A methionine on a β-strand, with arginines scattered around it, marks the site studied here on ferrous iron transport protein A from Synechococcaceae. The binder is a nanobody. All structures and binding effects below come from computation, not measurement.

Target sequence: MNLADAPLDQPLELLSLPSRPSLGNRLRAMGVKPGCHLVVVRRGRPGGILHLRMGLLDFMLRRGDAAQMEALPLSPTPGEDPPGTGGRPSPRPG

Starting nanobody: QVQLQESGGGLVQPGGSLRLSCAASGFTSDEPTSSWVRQAPGEGREWVSDIEVDSGDIFYADSVKGRFTIARDNVKNTLYLLMDSLKSDDTAVYYCARARWIGGGDVAVDLHWGQGTQVTVSS

Modelled complex:
């Protein structure tokens, strides 16, 4: 899913950055890169602002730029596990 | 240089009200949001409320929704937080925070806040 439409307060893993190189490079310099974990804190109206949190870092993007950033939920919804993509280790005991 | 000065905190009883103010100097008006953030002893920062400057959209944390009201005076460059129906859980240092657009308006980061104003709610 893209970040601009992602559920609020749900932990996400980022998969991609915006295509514009200056923005992508700026996000990488902040530690915002594929594999990082984000939460959408607040969402404005279309054309507005998306507020994101990565650990202790709070930052904001325009929703149009966030729409180019793909992410996956870290806590899968029912039926989200892809069949046959078994590279994942056994779940932690507990 | 940007300076933020919070004021209006104090000691109140549960159910009481306070109005916090944050005056800014040296700040340009190129900001995406103006925010109130609070931190209780031994806890992390909580974003309490903000106003998105371009749209006027307002955010409230669920813990304060219906009780707190944020307002911004662009002429005075002052941010307000009106707090009603205060509870002991609202005890914290309250900071205003203002992010600035960087990279030609692509990303905003949380760059500046003041020394804070103490709010204590106790009987």
């Amino acid at each position: 899913m893209n970040l601009a439409d992602a559920p609020l307060d749900q932990p996400l893993e980022l998969l991609s950055l915006p295509s514009r190189p200056s923005l992508g490079n700026r996000l990488r310099a902040m530690g915002v890169k594929p594999g990082c974990h984000l939460v959408v804190v607040r969402r404005g109206r279309p054309g507005g602002i998306l507020h994101l949190r990565m650990g202790l870092l709070d930052f904001m993007l325009r929703r149009g730029d966030a729409a180019q950033m793909e992410a996956l939920p870290l806590s899968p919804t029912p039926g989200e596990d892809p069949p046959g993509t078994g590279g994942r280790p056994s779940p932690r005991p507990g | 240089q940007v300076q933020l000065q919070e004021s209006g905190g104090g000691l109140v009883q549960p159910g009481g009200s306070l109005r916090l103010s944050c005056a800014a100097s040296g700040f340009t008006s190129d900001e995406p949001t103006s925010s109130w953030v609070r931190q209780a002893p031994g806890e992390g920062r909580e974003w309490v409320s903000d106003i998105e400057v371009d749209s006027g959209d307002i955010f409230y944390a669920d813990s304060v929704k219906g009780r707190f009201t944020i307002a911004r005076d662009n002429v005075k460059n002052t941010l307000y937080l009106l707090m009603d129906s205060l509870k002991s859980d609202d005890t914290a240092v309250y900071y205003c925070a203002r992010a600035r657009w960087i990279g030609g308006g692509d990303v905003a980061v949380d760059l500046h806040w003041g020394q804070g104003t103490q709010v204590t709610v106790s009987s």

Numbering is sequential along each chain, not by an antibody scheme, and the methionine is target M60. Every change is made in the binder, and each mutant is compared with the parent sequence, the best design up to that point.

Binder D50 in CDR2 forms a salt bridge with target R42, E52 rests against target I49, and D54 has no steady contact. If D50→T + E52→Y + D54→Y were the only differences from the parent sequence, would binding remain the same?

Result: No, it is predicted to decrease sharply, and no reliable bound structure emerges. Removing three acids probably suits this arginine-rich surface poorly, though their effects cannot be separated.

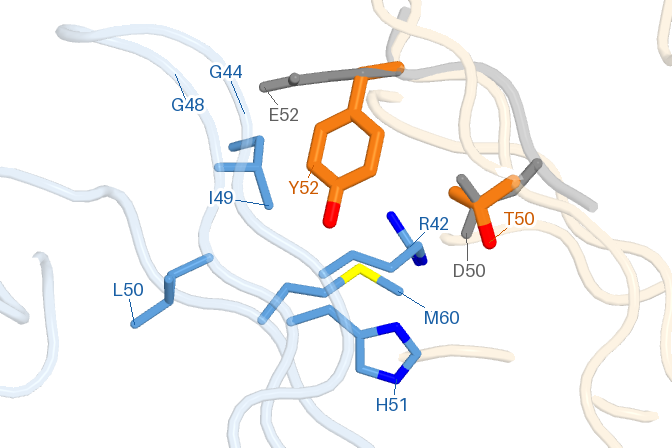
E52→Y and D50→T, laid onto the parent's pose near target R42 and I49, with old side chains gray, new ones orange and target residues blue. Each close-up shows one of several predicted models, with close polar atoms joined by dashes; the discussion ignores those that don't recur across predictions.

In CDR3, binder V107 nestles among target R26, M30, F59 and L61, while A108 lies against target M60 and shares a backbone hydrogen bond with it. What verdict would you give D50→Y + V107→F + A108→L, which also replaces the partner of target R42?

Result: Unfavourable; predicted binding goes down, and the binder's placement becomes uncertain. Crowding in CDR3, the missing acid, or both could be responsible.

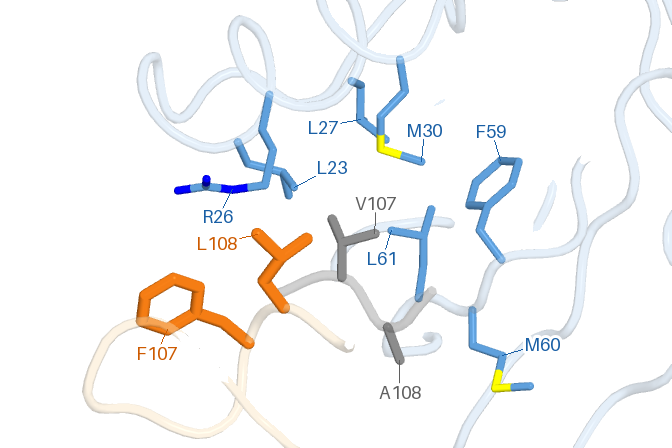
V107→F and A108→L, laid onto the parent's pose near target R26, M30 and M60.

Binder E52 touches target I49, and A108 touches target M60. Does the E52→T + A108→E mutant bind less well than the parent sequence?

Result: Yes, it is predicted to bind far less well, with no dependable docking. A charge pressed against a nonpolar methionine may be costly, but the change at 52 could contribute too.

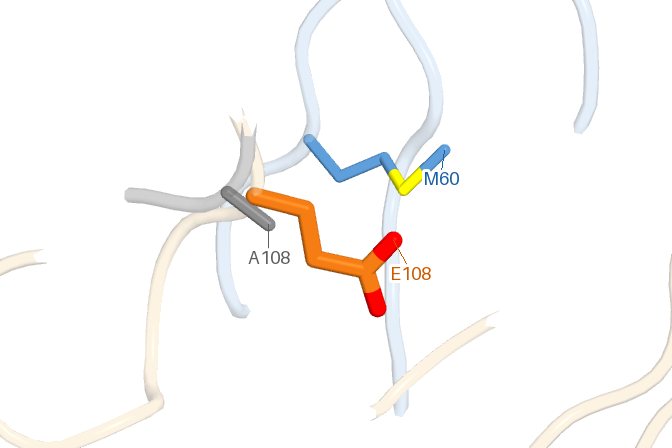
A108→E, laid onto the parent's pose beside target M60.

Binder P32 in CDR1 also leans on target M60. If P32→A were the only difference, would binding remain the same?

Result: No, it is predicted to increase, and A32 is carried forward. The alanine makes no steady contact, and binder T33 leaves M60 as well, so the contacts do not explain the gain. Removing the rigid proline may let the loop relax.

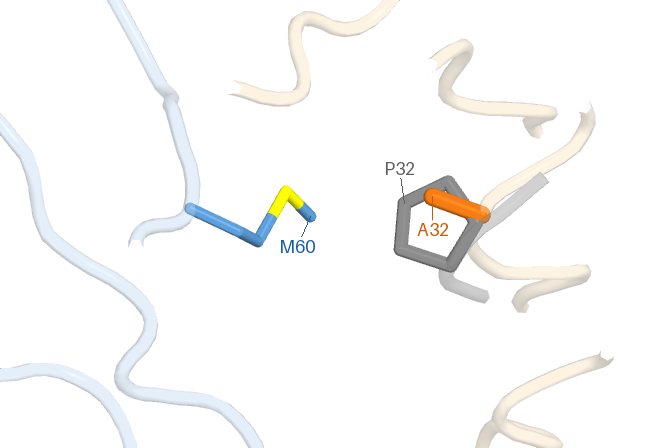
P32→A beside target M60.

Binder A108 sits backbone to backbone with target M60. What verdict would you give A108→I alone?

Result: Unfavourable; computed binding goes down, and no clear pose is found. Isoleucine is nonpolar like alanine, so its branched bulk is the likely problem where two backbones come so close.

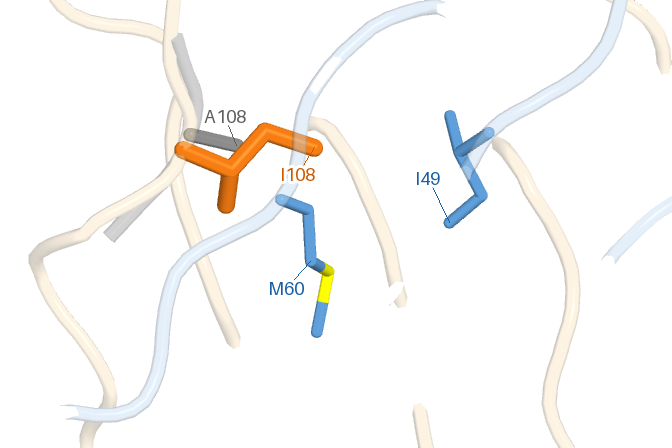
A108→I near target I49 and M60.

Binder I102 rests on target R26, and the backbone of G105 hydrogen-bonds to target R62. Does the I102→S + G105→S mutant bind less well than the parent sequence?

Result: Yes, it is predicted to bind less well. S102 hydrogen-bonds to R26 and binder V109 gains contact with target M30 and F59, but S105 holds nothing steadily. The gains apparently fail to repay the lost R62 bond or the isoleucine's packing.

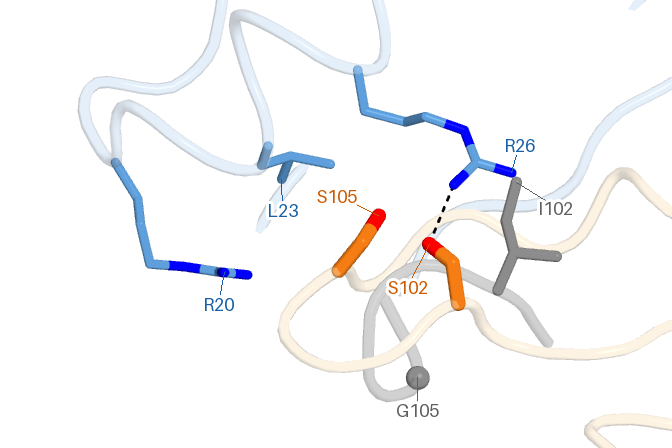
I102→S and G105→S near target R20, L23 and R26.

Binder S55 only grazes target R45, while D57 lies against that arginine and forms a salt bridge with it. If S55→Q + D57→Q were the only differences, would binding remain the same?

Result: Yes, it is expected to stay about the same, and the parent sequence is kept. Q55 hydrogen-bonds to the backbone of target G47. Q57 touches target G44 and R45 and bonds to the latter's backbone. These bonds may offset the lost salt bridge.

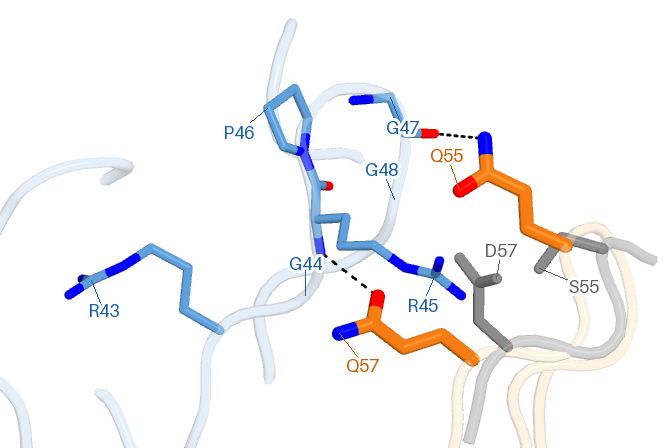
D57→Q and S55→Q near target G44, R45 and G47.

Binder D106 pairs with target R20 and R26 and touches L23, V107 fills the patch around target M30, and S55 brushes target R45. What verdict would you give S55→W + D106→S + V107→D?

Result: Unfavourable; predicted binding goes down steeply, leaving no trustworthy pose. An aspartate in the valine's largely nonpolar niche is a plausible cause, though it is not tested alone.

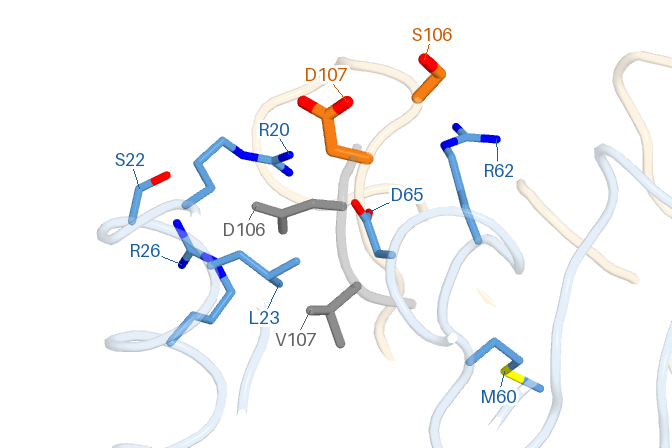
V107→D and D106→S, laid onto the parent's pose near target R20, L23 and R26.

Binder W101 lies against target I49 and R62, while D57 and D106 pair with target arginines. Does the D57→S + W101→Y + D106→L mutant bind less well than the parent sequence?

Result: Yes, far less well in the prediction, and its position on the target is unresolved. A smaller ring and two fewer acids may remove too much at once.

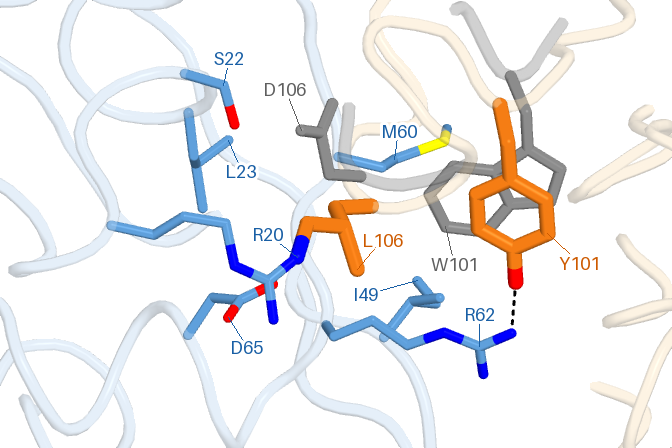
D106→L and W101→Y near target R20, I49 and R62.

Binder D57 pairs with target R45, and D110 in CDR3 sits close to another acid, target D58. If D57→E + D110→H were the only differences, would binding remain the same?

Result: No, it is predicted to increase greatly, and both changes join the parent sequence. E57 keeps the salt bridge and reaches target G44 and the backbone of target R45. H110 settles on target M60 as binder A99 leaves it. New hydrogen bonds link binder W47 to target D58 and binder S55 to target R45. Relief of the repulsion between acids probably helps, although the longer glutamate may share the credit.

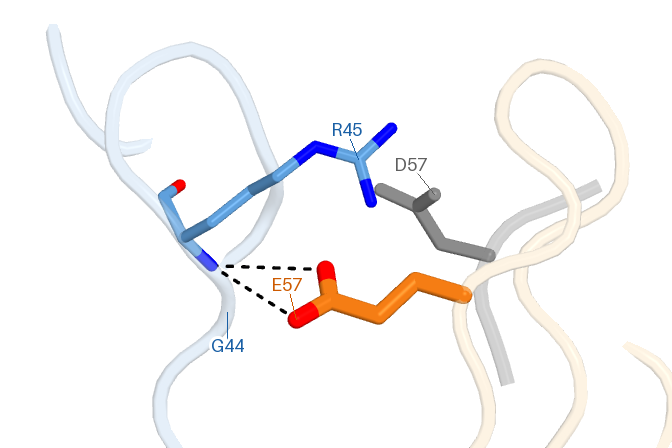
D57→E beside target G44 and R45.

Binder A108 still holds its hydrogen bond and close contact with target M60. What verdict would you give A108→W?

Result: Unfavourable; modelled binding goes down sharply, with no convincing complex. As with isoleucine, the likely reason is lack of room, and the larger residue costs more.

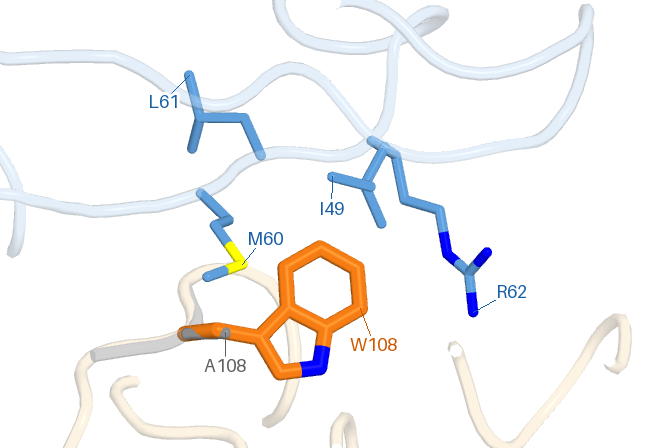
A108→W near target I49, M60 and R62.

Binder F59 rests against target R42, G105 bonds to target R62, and A108 adjoins target M60. Does the F59→S + G105→Y + A108→W mutant bind less well than the parent sequence?

Result: Yes, it is predicted to bind far less well and cannot be placed reliably. A108→W causes a large loss by itself, so this says little about the other two changes.

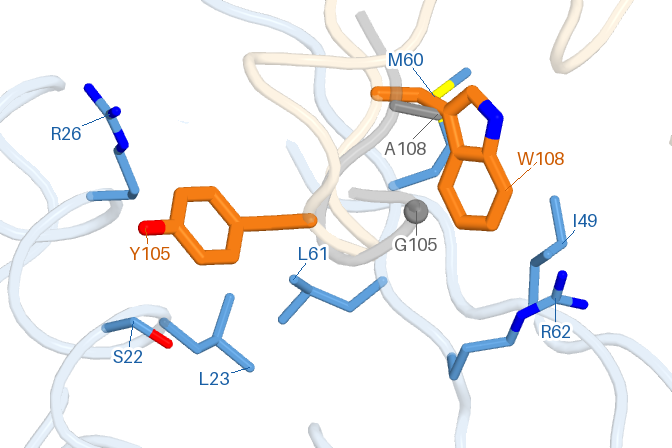
A108→W and G105→Y near target L23, M60 and R62.

Binder F59 covers target R42, and W101 covers target I49 and R62. Binder D106 pairs with target R20 and touches L23, close to the like-charged D65. If F59→E + W101→E + D106→Q were the only differences, would binding remain the same?

Result: No, it is predicted to decrease greatly, again without a settled pose. Acids might seem natural partners for arginines, but they probably cannot replace the broad packing surface of aromatic rings.

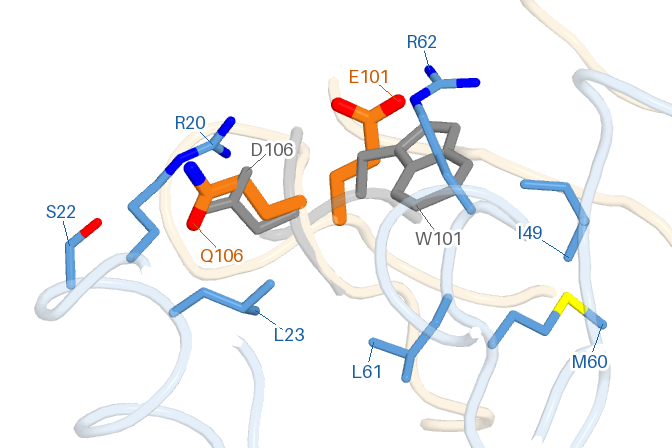
D106→Q and W101→E near target R20, I49 and R62.

Binder S55 and E57 both bond to target R45, while D106 meets target R20 and L23. What verdict would you give S55→K + E57→Q + D106→N?

Result: Unfavourable; predicted binding goes down. K55 finds no steady partner, Q57 and N106 keep contact with target R45 and L23 respectively but form no salt bridges, and binder W47 loses its hydrogen bond to target D58. The combined shift toward positive charge may be unwelcome among the arginines.

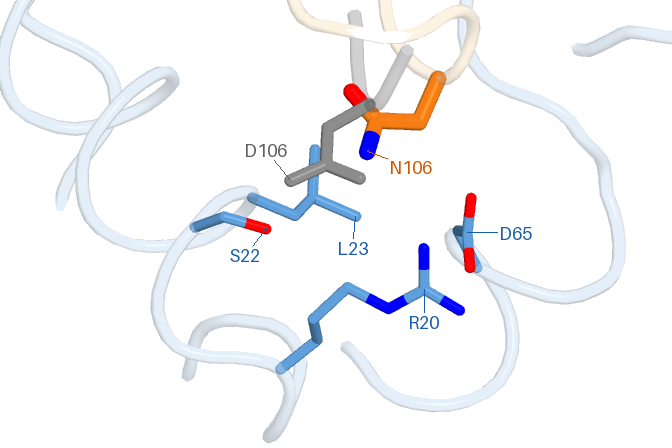
D106→N near target R20, L23 and D65.

Binder D50 pairs with target R42, E57 pairs with target R45, and I102 touches target R26. Does the D50→Q + E57→D + I102→W mutant bind less well than the parent sequence?

Result: Yes, computed binding is far weaker. Q50 only skims target R42, H51 and M60. D57 touches target R45 without bonding to it, S55 loses its bond there, and W102 keeps the contact with R26. Since aspartate served at 57 in earlier parents, the lost R42 salt bridge is a leading suspect, though unproven.

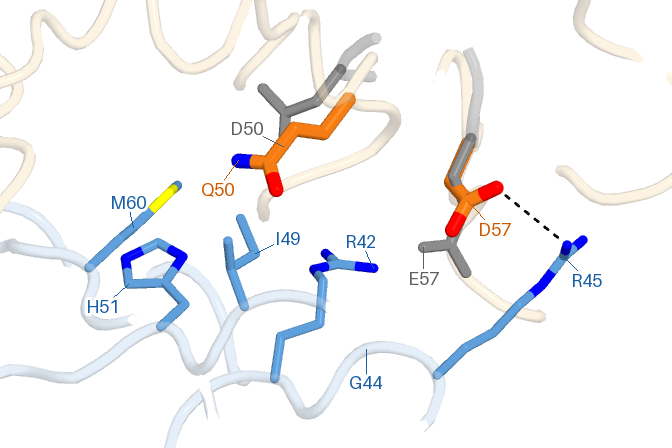
E57→D and D50→Q near target R42, R45 and H51.

Binder E57 engages target G44 and R45, D106 sits by target R20, L23 and D65, and H110 touches target M60. If E57→D + D106→S + H110→Y were the only differences, would binding remain the same?

Result: No, it is predicted to increase greatly, and all three changes are kept. Y110 spreads across target H51, D58 and M60. S106 stays on L23, giving up the R20 salt bridge but also the like charge beside D65, and D57 pairs with target R45. Binder E52 gains a salt bridge to target R42, W47 trades target D58 for R42, and S55 loses its hydrogen bond. Broader packing and less repulsion are plausible reasons, but no single change is isolated.

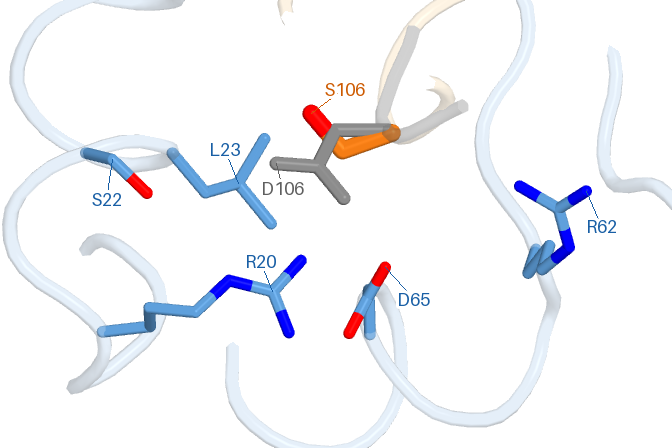
D106→S near target R20, L23 and D65.

This mutant is the best design overall and is predicted to bind far better than the start. With position 57 back to aspartate, its net changes are P32→A + D106→S + D110→Y.

Final nanobody: QVQLQESGGGLVQPGGSLRLSCAASGFTSDEATSSWVRQAPGEGREWVSDIEVDSGDIFYADSVKGRFTIARDNVKNTLYLLMDSLKSDDTAVYYCARARWIGGGSVAVYLHWGQGTQVTVSS

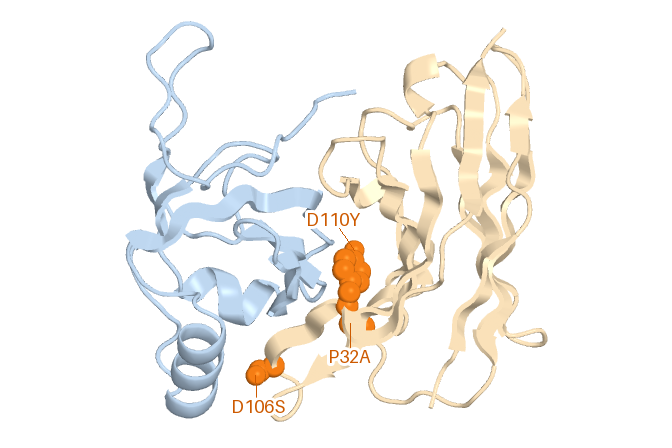
The whole final complex, with the target pale blue, the binder pale orange and side chains that differ from the start as orange spheres.

The predictions favour a binder whose CDR3 lies closely along the strand carrying target M60. That means a small alanine at 108 for backbone pairing, a compact nonpolar valine at 107, and an aromatic residue rather than an acid at 110, beside target D58. The best design also keeps W101 and G105 against target R62, with serine at 106 and alanine at 32.

On the CDR2 side, the predictions favour surrounding target R42 with acids at binder 50 and 52 and with the rings of binder F59 and framework W47. Position 57 appears more forgiving, meeting target R45 with aspartate, glutamate or glutamine. The clearest thing to avoid is bulk at 108, which single changes establish. Combined changes also argue, less firmly, against charge at 107 or 108, removing the acids that face target R42, and stripping the rings from binder positions 59 and 101.